# Reading an antibody interface on KhpA

The surface this antibody Fv covers on KhpA, a bacterial RNA-binding protein, runs across several β-strands and onto neighbouring helices and loops. It mixes hydrophobic side chains, charged groups and exposed backbone.

Target sequence: MKDFLEFIIKHLVDKPNEVQVNEIDGERTIVYELRVGQGDMGKVIGKHGKTAKSIRTLLSAASAKAGKRAVLEILE

Starting design: VH: QVQLVQSGAEVKKPGASVKVSCKASGYTYNVNKLHWVRQAPGQGLEWMGRILIEFGYAKYAPRLQDRVTMTRDTSTSTVYMELSSLRSEDTAVYYCASYYYPFDYWGQGTTVTVSS VL: DVVMTQSPLSLPVTLGQPASISCKSSQSHLKSNGTSYVNWFQQRPGQSPRRLIYQTSSRAPGVPDRFSGSGSGTDFTLKISRVEAEDVGVYYCLQALTTDDLFGQGTRLEIK

Co-folded model of the target and the binder:
Amino acid sequence: MKDFLEFIIKHLVDKPNEVQVNEIDGERTIVYELRVGQGDMGKVIGKHGKTAKSIRTLLSAASAKAGKRAVLEILE
Amino acid sequence: QVQLVQSGAEVKKPGASVKVSCKASGYTYNVNKLHWVRQAPGQGLEWMGRILIEFGYAKYAPRLQDRVTMTRDTSTSTVYMELSSLRSEDTAVYYCASYYYPFDYWGQGTTVTVSS
Amino acid sequence: DVVMTQSPLSLPVTLGQPASISCKSSQSHLKSNGTSYVNWFQQRPGQSPRRLIYQTSSRAPGVPDRFSGSGSGTDFTLKISRVEAEDVGVYYCLQALTTDDLFGQGTRLEIK
């Protein structure tokens, strides 16, 4: 999931080499911490947050196979 | 515009708990996490923790993690911060804040006074 | 145990002159190939803080262009090109980490 998330984000942004994803695998929850380069936050969030919501939906669907809740945090 | 409105001032005795609320209103599309930041009189800002509102997932400052709990009620768009085992050094103004891209929003602050 | 250290803690400035505030992390927060960022906040007397700078150098909406941020690694700087009376207040740097967010101690800017 980490590599898949990185792949998607790197294709959405202008500075793919500044994308950082940290995966924290907990007992019931997998947390993905995302950091993007300057000027790329809007591309990941999207108009009215729709892009970020779509990414969260995809992560939730994929993590259901592992029986865990996926959480996406976009770091400032 | 988004507004963050906090509950009113509290006076507590040492050993008690306090629960401060923060209600979000307006266009809240970009308020996906809420931070709690406190400021003791004459002191700087101290980060206490944050909650990811959609998930109810919280992370706390290590120094406070044994005493702080953050929760939310999505039906009322309200986040809560509860601090237990209060001490006099917990006297502060408590802010809820969103400083997510592109805008930041701060509550008006809630004064909590802990005195015997 | 990471500490964000600001200097100076007190900054008296003549109106119209530049000001510079330093923020240093005791530890680089870059992953092996990542970038570290800081935010800068202003708190005017009696007010809630507001953000001036995000991601080290991006001005928040409505922030005048006399404010600029720079830095990388462990060393970050906020500059005000020409200090105005409304710039009086306390300035804080903030770095988001995987464990917690960390504020600097604050720099009080005053007009002398």
């Amino acid at each position: 999931m980490k590599d898949f998330l990185e792949f998607i984000i790197k294709h959405l942004v202008d500075k793919p080499n500044e994308v950082q994803v940290n995966e924290i695998d907990g007992e019931r929850t997998i947390v993905y911490e995302l950091r993007v380069g300057q000027g790329d936050m809007g591309k990941v969030i999207g108009k009215h947050g729709k892009t970020a919501k779509s990414i969260r939906t995809l992560l939730s669907a994929a993590s259901a196979k592992a029986g865990k809740r996926a959480v996406l945090e976009i770091l400032e | 515009q988004v507004q963050l409105v906090q509950s009113g001032a509290e006076v507590k005795k040492p050993g008690a708990s306090v629960k401060v609320s923060c209600k979000a209103s307006g266009y809240t599309y970009n308020v996906n996490k809420l931070h709690w930041v406190r400021q003791a009189p004459g002191q700087g800002l101290e980060w206490m923790g944050r909650i990811l509102i959609e998930f109810g997932y919280a992370k706390y400052a290590p120094r406070l993690q044994d005493r702080v709990t953050m929760t939310r009620d999505t039906s009322t768009s309200t986040v809560y911060m509860e601090l237990s085992s209060l001490r006099s050094e917990d006297t502060a103004v408590y802010y809820c804040a969103s400083y997510y891209y592109p805008f930041d929003y701060w509550g008006q602050g809630t004064t909590v006074t802990v005195s015997s | 145990d990471v500490v964000m250290t600001q200097s100076p803690l007190s900054l008296p400035v003549t109106l119209g002159q530049p000001a510079s505030i330093s923020c240093k992390s005791s530890q680089s927060h870059l992953k092996s190939n990542g970038t570290s960022y800081v935010n800068w906040f202003q708190q005017r007397p009696g007010q809630s803080p507001r953000r001036l700078i995000y991601q080290t150098s991006s001005r928040a909406p409505g922030v005048p262009d006399r404010f600029s941020g720079s830095g990388s690694g462990t060393d970050f700087t906020l500059k005000i090109s020409r200090v105005e009376a409304e710039d009086v207040g306390v300035y804080y740097c903030l770095q988001a980490l995987t464990t917690d967010d960390l504020f600097g101690q604050g720099t009080r800017l005053e007009i002398k």

Every structure and outcome here comes from computer prediction, so effects on binding are at best plausible estimates, not measurements.

Binder residues are labelled heavy or light, and unlabelled residues belong to the target. Numbering runs sequentially along each chain rather than following an antibody scheme. Each mutant is built from and compared with the reference, the best design so far, which is initially the starting design.

## Heavy Y57→K

Heavy Y57, in CDR-H2, lies against V31 on a target strand. What happens when lysine takes its place?

The mutant ranks far lower, and no reliable binding pose emerges. A flexible, charged chain is probably a poor substitute for a broad ring over this hydrophobic spot.

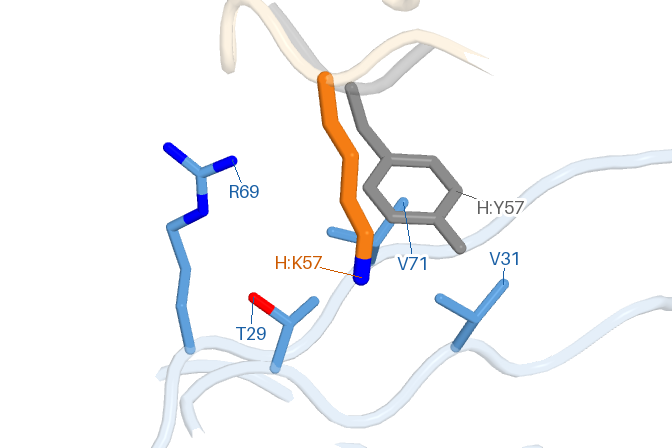
Heavy Y57→K overlaid on the reference pose near T29, V31, R69 and V71, with the old side chain gray, the new one orange and target residues blue. Here and below, any dashes link polar atoms that lie close in one sampled model; the text follows the consensus of the predictions, so the two can differ.

## Heavy Y29→A / light Q55→S / light T98→V

Heavy Y29 rests on H48, light Q55 contacts Q38 and hydrogen-bonds to the V36 backbone, and light T98 touches E33. How does the design respond to changing all three?

It ranks far lower, with no trustworthy placement on the target. Serine may be too short to reach V36, and valine offers E33 no polar partner, but the individual effects cannot be separated.

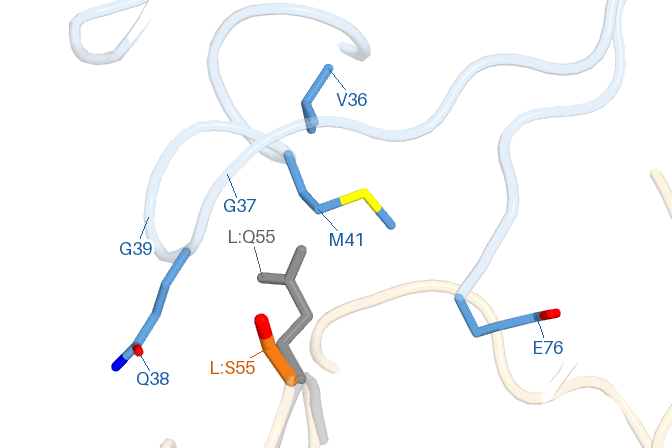
Light Q55→S overlaid on the reference pose, beside V36 to G39, M41 and E76.

## Heavy F55→Y

Heavy F55, in CDR-H2, sits against R56, R69 and V71, and its backbone hydrogen-bonds to R69. What does adding a hydroxyl do?

This mutant ranks higher and becomes the reference. Tyrosine keeps the R56 and V71 packing and the R69 bond, and adds a hydrogen bond to the L72 backbone. That link to the strand likely explains the gain, perhaps helped by new contacts from heavy Y57 to V71, heavy K33 to E76, and a hydrogen bond from light T98 to E33.

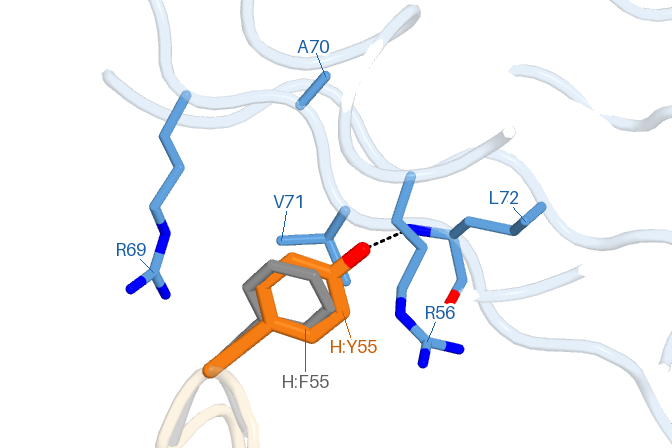
Heavy F55→Y with R56 and R69 to L72.

## Heavy Y29→S

In the reference, heavy Y29 of CDR-H1 both packs against and hydrogen-bonds to H48. How does a small serine compare?

The ranking is about the same, so the reference stays. Serine only grazes H48, suggesting that this loop contact contributes little.

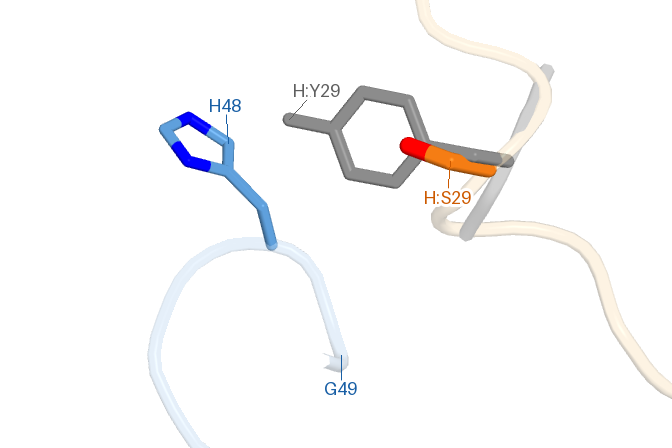
Heavy Y29→S next to H48 and G49.

## Heavy N30→D

Heavy N30 has no consistent contact with the target. Does a negative charge here matter?

The mutant ranks roughly level and is not kept. Aspartate brushes H48 and G49 without forming a salt bridge, which presumably leaves the charge with little to do.

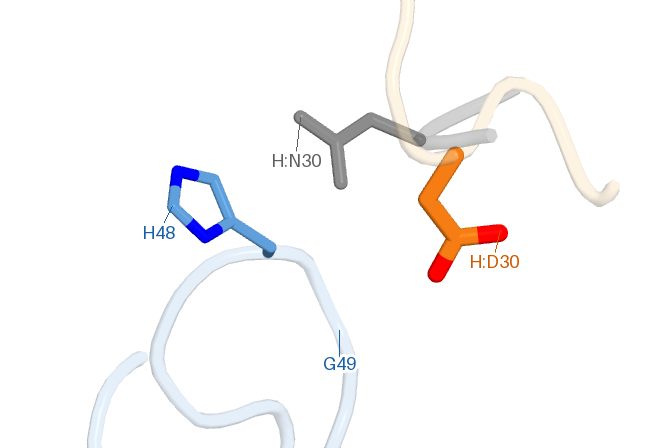
Heavy N30→D near H48 and G49.

## Heavy K33→V / heavy R50→W / light T35→F

Heavy K33 forms salt bridges with E73 and E76 and hydrogen-bonds to the I74 backbone. Heavy R50 also pairs with E73, while light T35 skims Q20. What follows when all three become hydrophobic?

The design ranks far lower, and its pose becomes uncertain. Stripping positive partners from an acidic patch is a plausible cause, although the new bulky rings may contribute too.

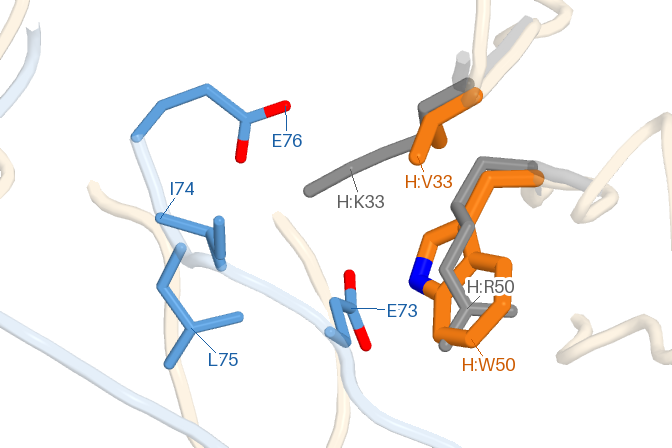
Heavy K33→V / heavy R50→W overlaid on the reference pose, with E73 to E76.

## Heavy Y55→L

Heavy Y55 packs against R56 and V71 and hydrogen-bonds to R69 and L72. How does leucine fare there?

It ranks lower. Leucine holds the backbone bond to R69 and packs on R69 and V71, but loses R56 and L72. Taken with the phenylalanine comparison, this suggests that the site rewards a ring's reach as well as a polar tip.

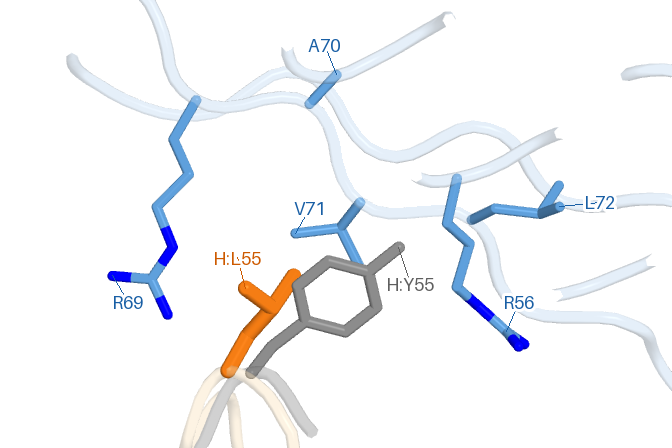
Heavy Y55→L with R56 and R69 to L72.

## Heavy R50→F

Heavy R50, in CDR-H2, makes a salt bridge with E73. What is the effect of phenylalanine here?

A lower-ranking design results. The ring touches E73 but cannot balance its charge, a likely cost. The interface also shifts: heavy Y100 gains contacts with I74 and E76, while heavy K33 loses its I74 bond and heavy Y100 and heavy Y101 leave I45.

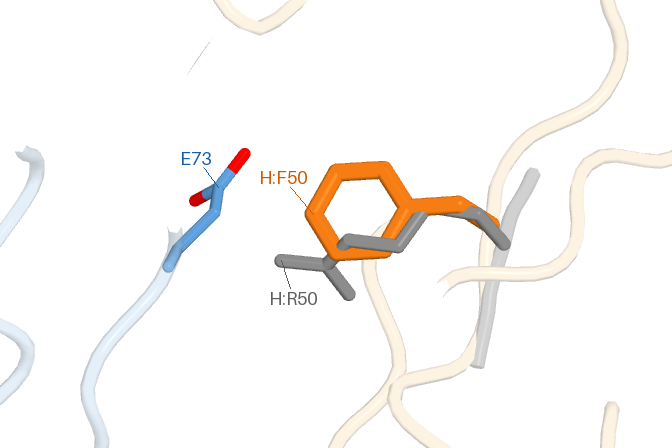
Heavy R50→F beside E73.

## Heavy L52→K

Heavy L52, also in CDR-H2, packs against E73. How does lysine do beside this glutamate?

The mutant ranks far lower, with no dependable pose to inspect. Heavy K33 and heavy R50 already pair with E73, so another positive charge may crowd them while sacrificing leucine's hydrophobic fit.

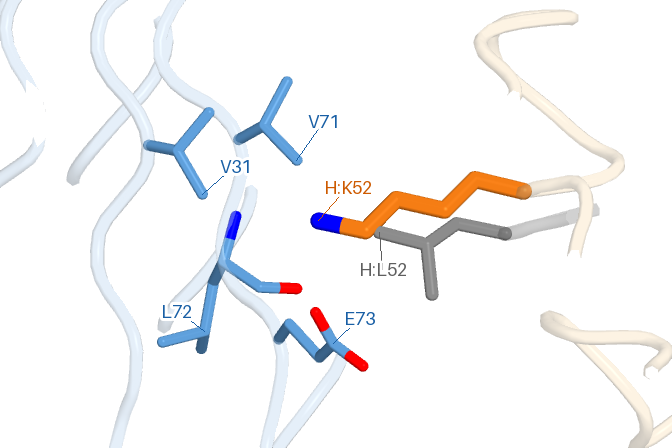
Heavy L52→K overlaid on the reference pose, near V31 and V71 to E73.

## Heavy N30→Q / heavy L52→H / light T98→Y

Heavy N30 is essentially free of the target, heavy L52 leans on E73, and light T98 hydrogen-bonds and packs with E33. Where does this combination land?

It ranks far lower, and the prediction cannot settle on a complex. Losing heavy L52 is a suspect, given the lysine result, but tyrosine might also be too bulky beside E33.

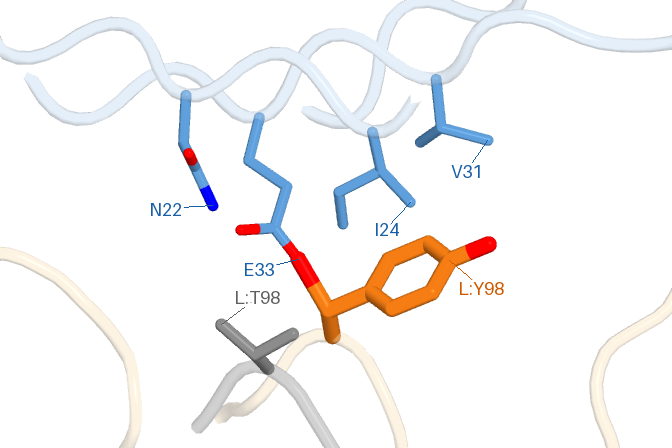
Light T98→Y with N22, I24, V31 and E33.

## Heavy Y29→Q / light A96→Q / light T98→R

Heavy Y29 contacts H48. In CDR-L3, light A96 bonds to R35 through its backbone, and light T98 bonds to E33. What do long polar side chains change?

The ranking hardly moves, and the reference stands. Light R98 forms a salt bridge with E33, light Q96 keeps the R35 bond and reaches the E76 backbone, and heavy Q29 just brushes H48. Heavy Y101 and light Y37 gain contacts with E76, but heavy K33 and heavy H35 lose theirs, so gains and losses may cancel.

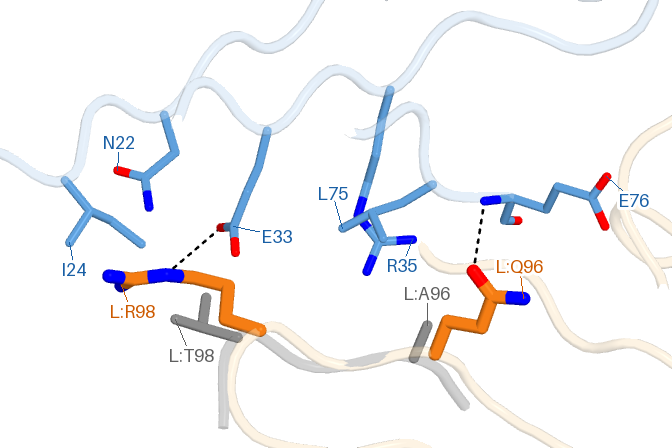
Light T98→R / light A96→Q with N22, I24, E33, R35, L75 and E76.

## Heavy Y100→K

Heavy Y100, in CDR-H3, packs against I45 and I74. What does lysine do in this position?

It ranks far lower. Lysine gives up that packing and only skims E76, and light T98 loses its hydrogen bond to E33. A long, charged side chain without a firm partner may be costly beside these isoleucines.

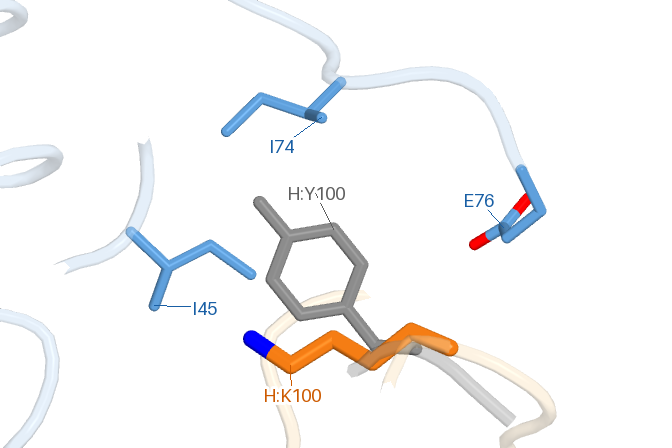
Heavy Y100→K near I45, I74 and E76.

## Light Q55→T

Light Q55, in CDR-L2, hydrogen-bonds to the V36 backbone. How does the shorter threonine compare?

This mutant ranks lower. Threonine packs on Q38 but misses V36, and heavy Y100 loses contact with I74. Glutamine's length is probably what lets it reach the loop backbone.

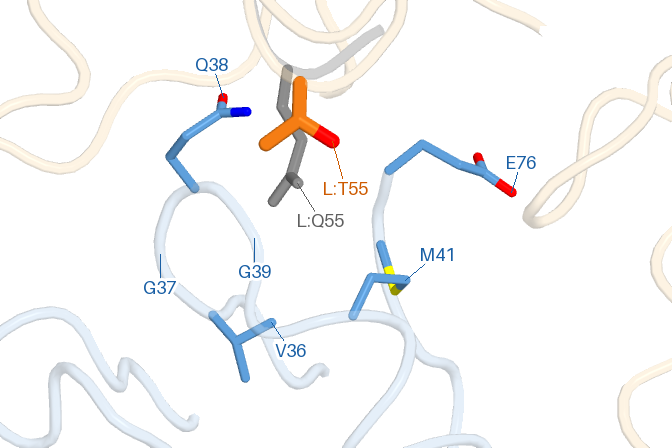
Light Q55→T with V36 to G39, M41 and E76.

## Heavy Y100→S

Heavy Y100 still lies against I45 and I74 in the reference. What happens with serine there?

The design ranks higher, making it the new reference. Serine only grazes E76, while heavy K33 loses its packing on E76 and heavy H35 its hydrogen bond to it, so the contacts do not explain the gain. Lysine and serine both abandon the isoleucine packing, so lysine's penalty more likely comes from its charge or length.

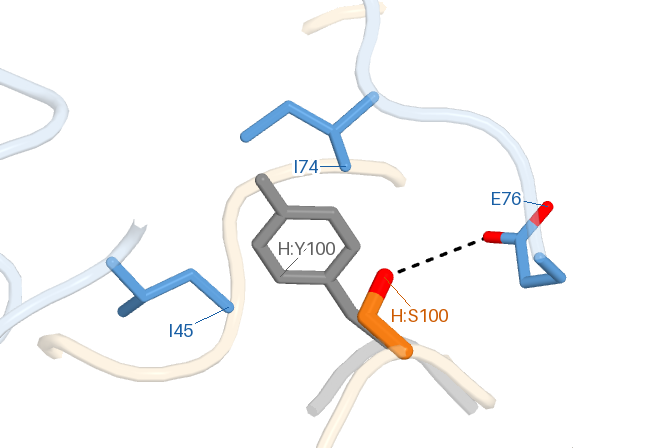
Heavy Y100→S near I45, I74 and E76.

## Heavy Y29→S / heavy N32→D / light K31→D

Heavy Y29 rests on H48, heavy N32 sits at the edge of contact with R56, and light K31 has no lasting target contact. How do these mutations fare together?

The mutant ranks higher and takes over as the reference. Heavy D32 forms a salt bridge with R56, while neither heavy S29 nor light D31 holds a steady contact. Light Y37 gains contacts with V36 and E76, and light Q55 with M41, though heavy K33 stops packing on E73. The salt bridge is an appealing explanation, but no mutant isolates it.

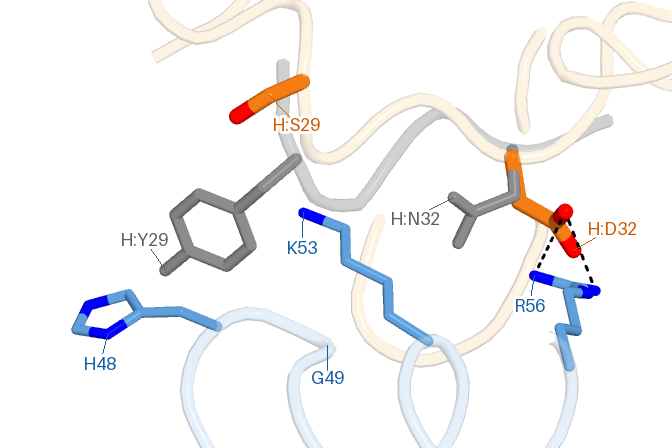
Heavy Y29→S / heavy N32→D with H48, G49, K53 and R56.

## The resulting design

The best design overall carries heavy Y29→S / heavy N32→D / heavy F55→Y / heavy Y100→S / light K31→D. It ranks far higher than the start, and its interface is predicted with confidence.

Final design: VH: QVQLVQSGAEVKKPGASVKVSCKASGYTSNVDKLHWVRQAPGQGLEWMGRILIEYGYAKYAPRLQDRVTMTRDTSTSTVYMELSSLRSEDTAVYYCASYSYPFDYWGQGTTVTVSS VL: DVVMTQSPLSLPVTLGQPASISCKSSQSHLDSNGTSYVNWFQQRPGQSPRRLIYQTSSRAPGVPDRFSGSGSGTDFTLKISRVEAEDVGVYYCLQALTTDDLFGQGTRLEIK

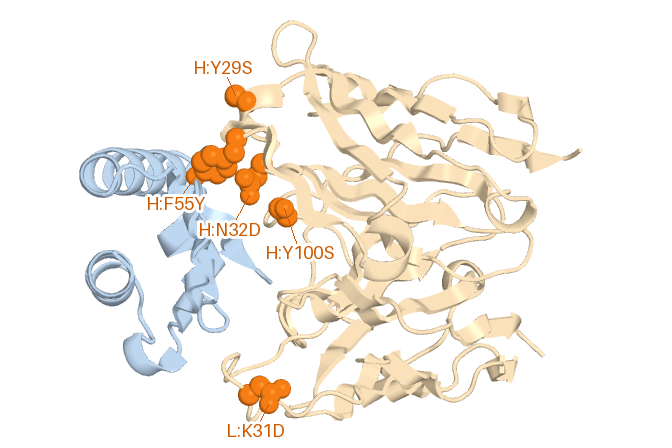
The whole final complex, with the target pale blue, the binder pale orange and side chains that differ from the start as orange spheres.

## What KhpA wants from a binder

Along the strands, the predictions favor aromatic and hydrophobic cover: heavy Y57 over T29, V31 and V71, heavy L52 against E73, and heavy Y55, which packs on R56 and V71 and bonds to the L72 backbone. Heavy Y101 covers the helical M41, G42 and I45, though no mutant tests it.

They also favor matched charges. Heavy K33 and heavy R50 pair with E73, and the final model adds light R51 opposite E76 and heavy D32 opposite R56. On the light chain, polar groups need the right reach, notably light Q55 to the V36 backbone, alongside light T98 at E33.

Heavy positions 29 and 30 appear tolerant, and heavy 100 does best with a small, neutral serine. The predictions argue against lysine at heavy 52, 57 or 100, against replacing the positive partners of E73 with hydrophobic residues, and against shortening heavy Y55 or light Q55.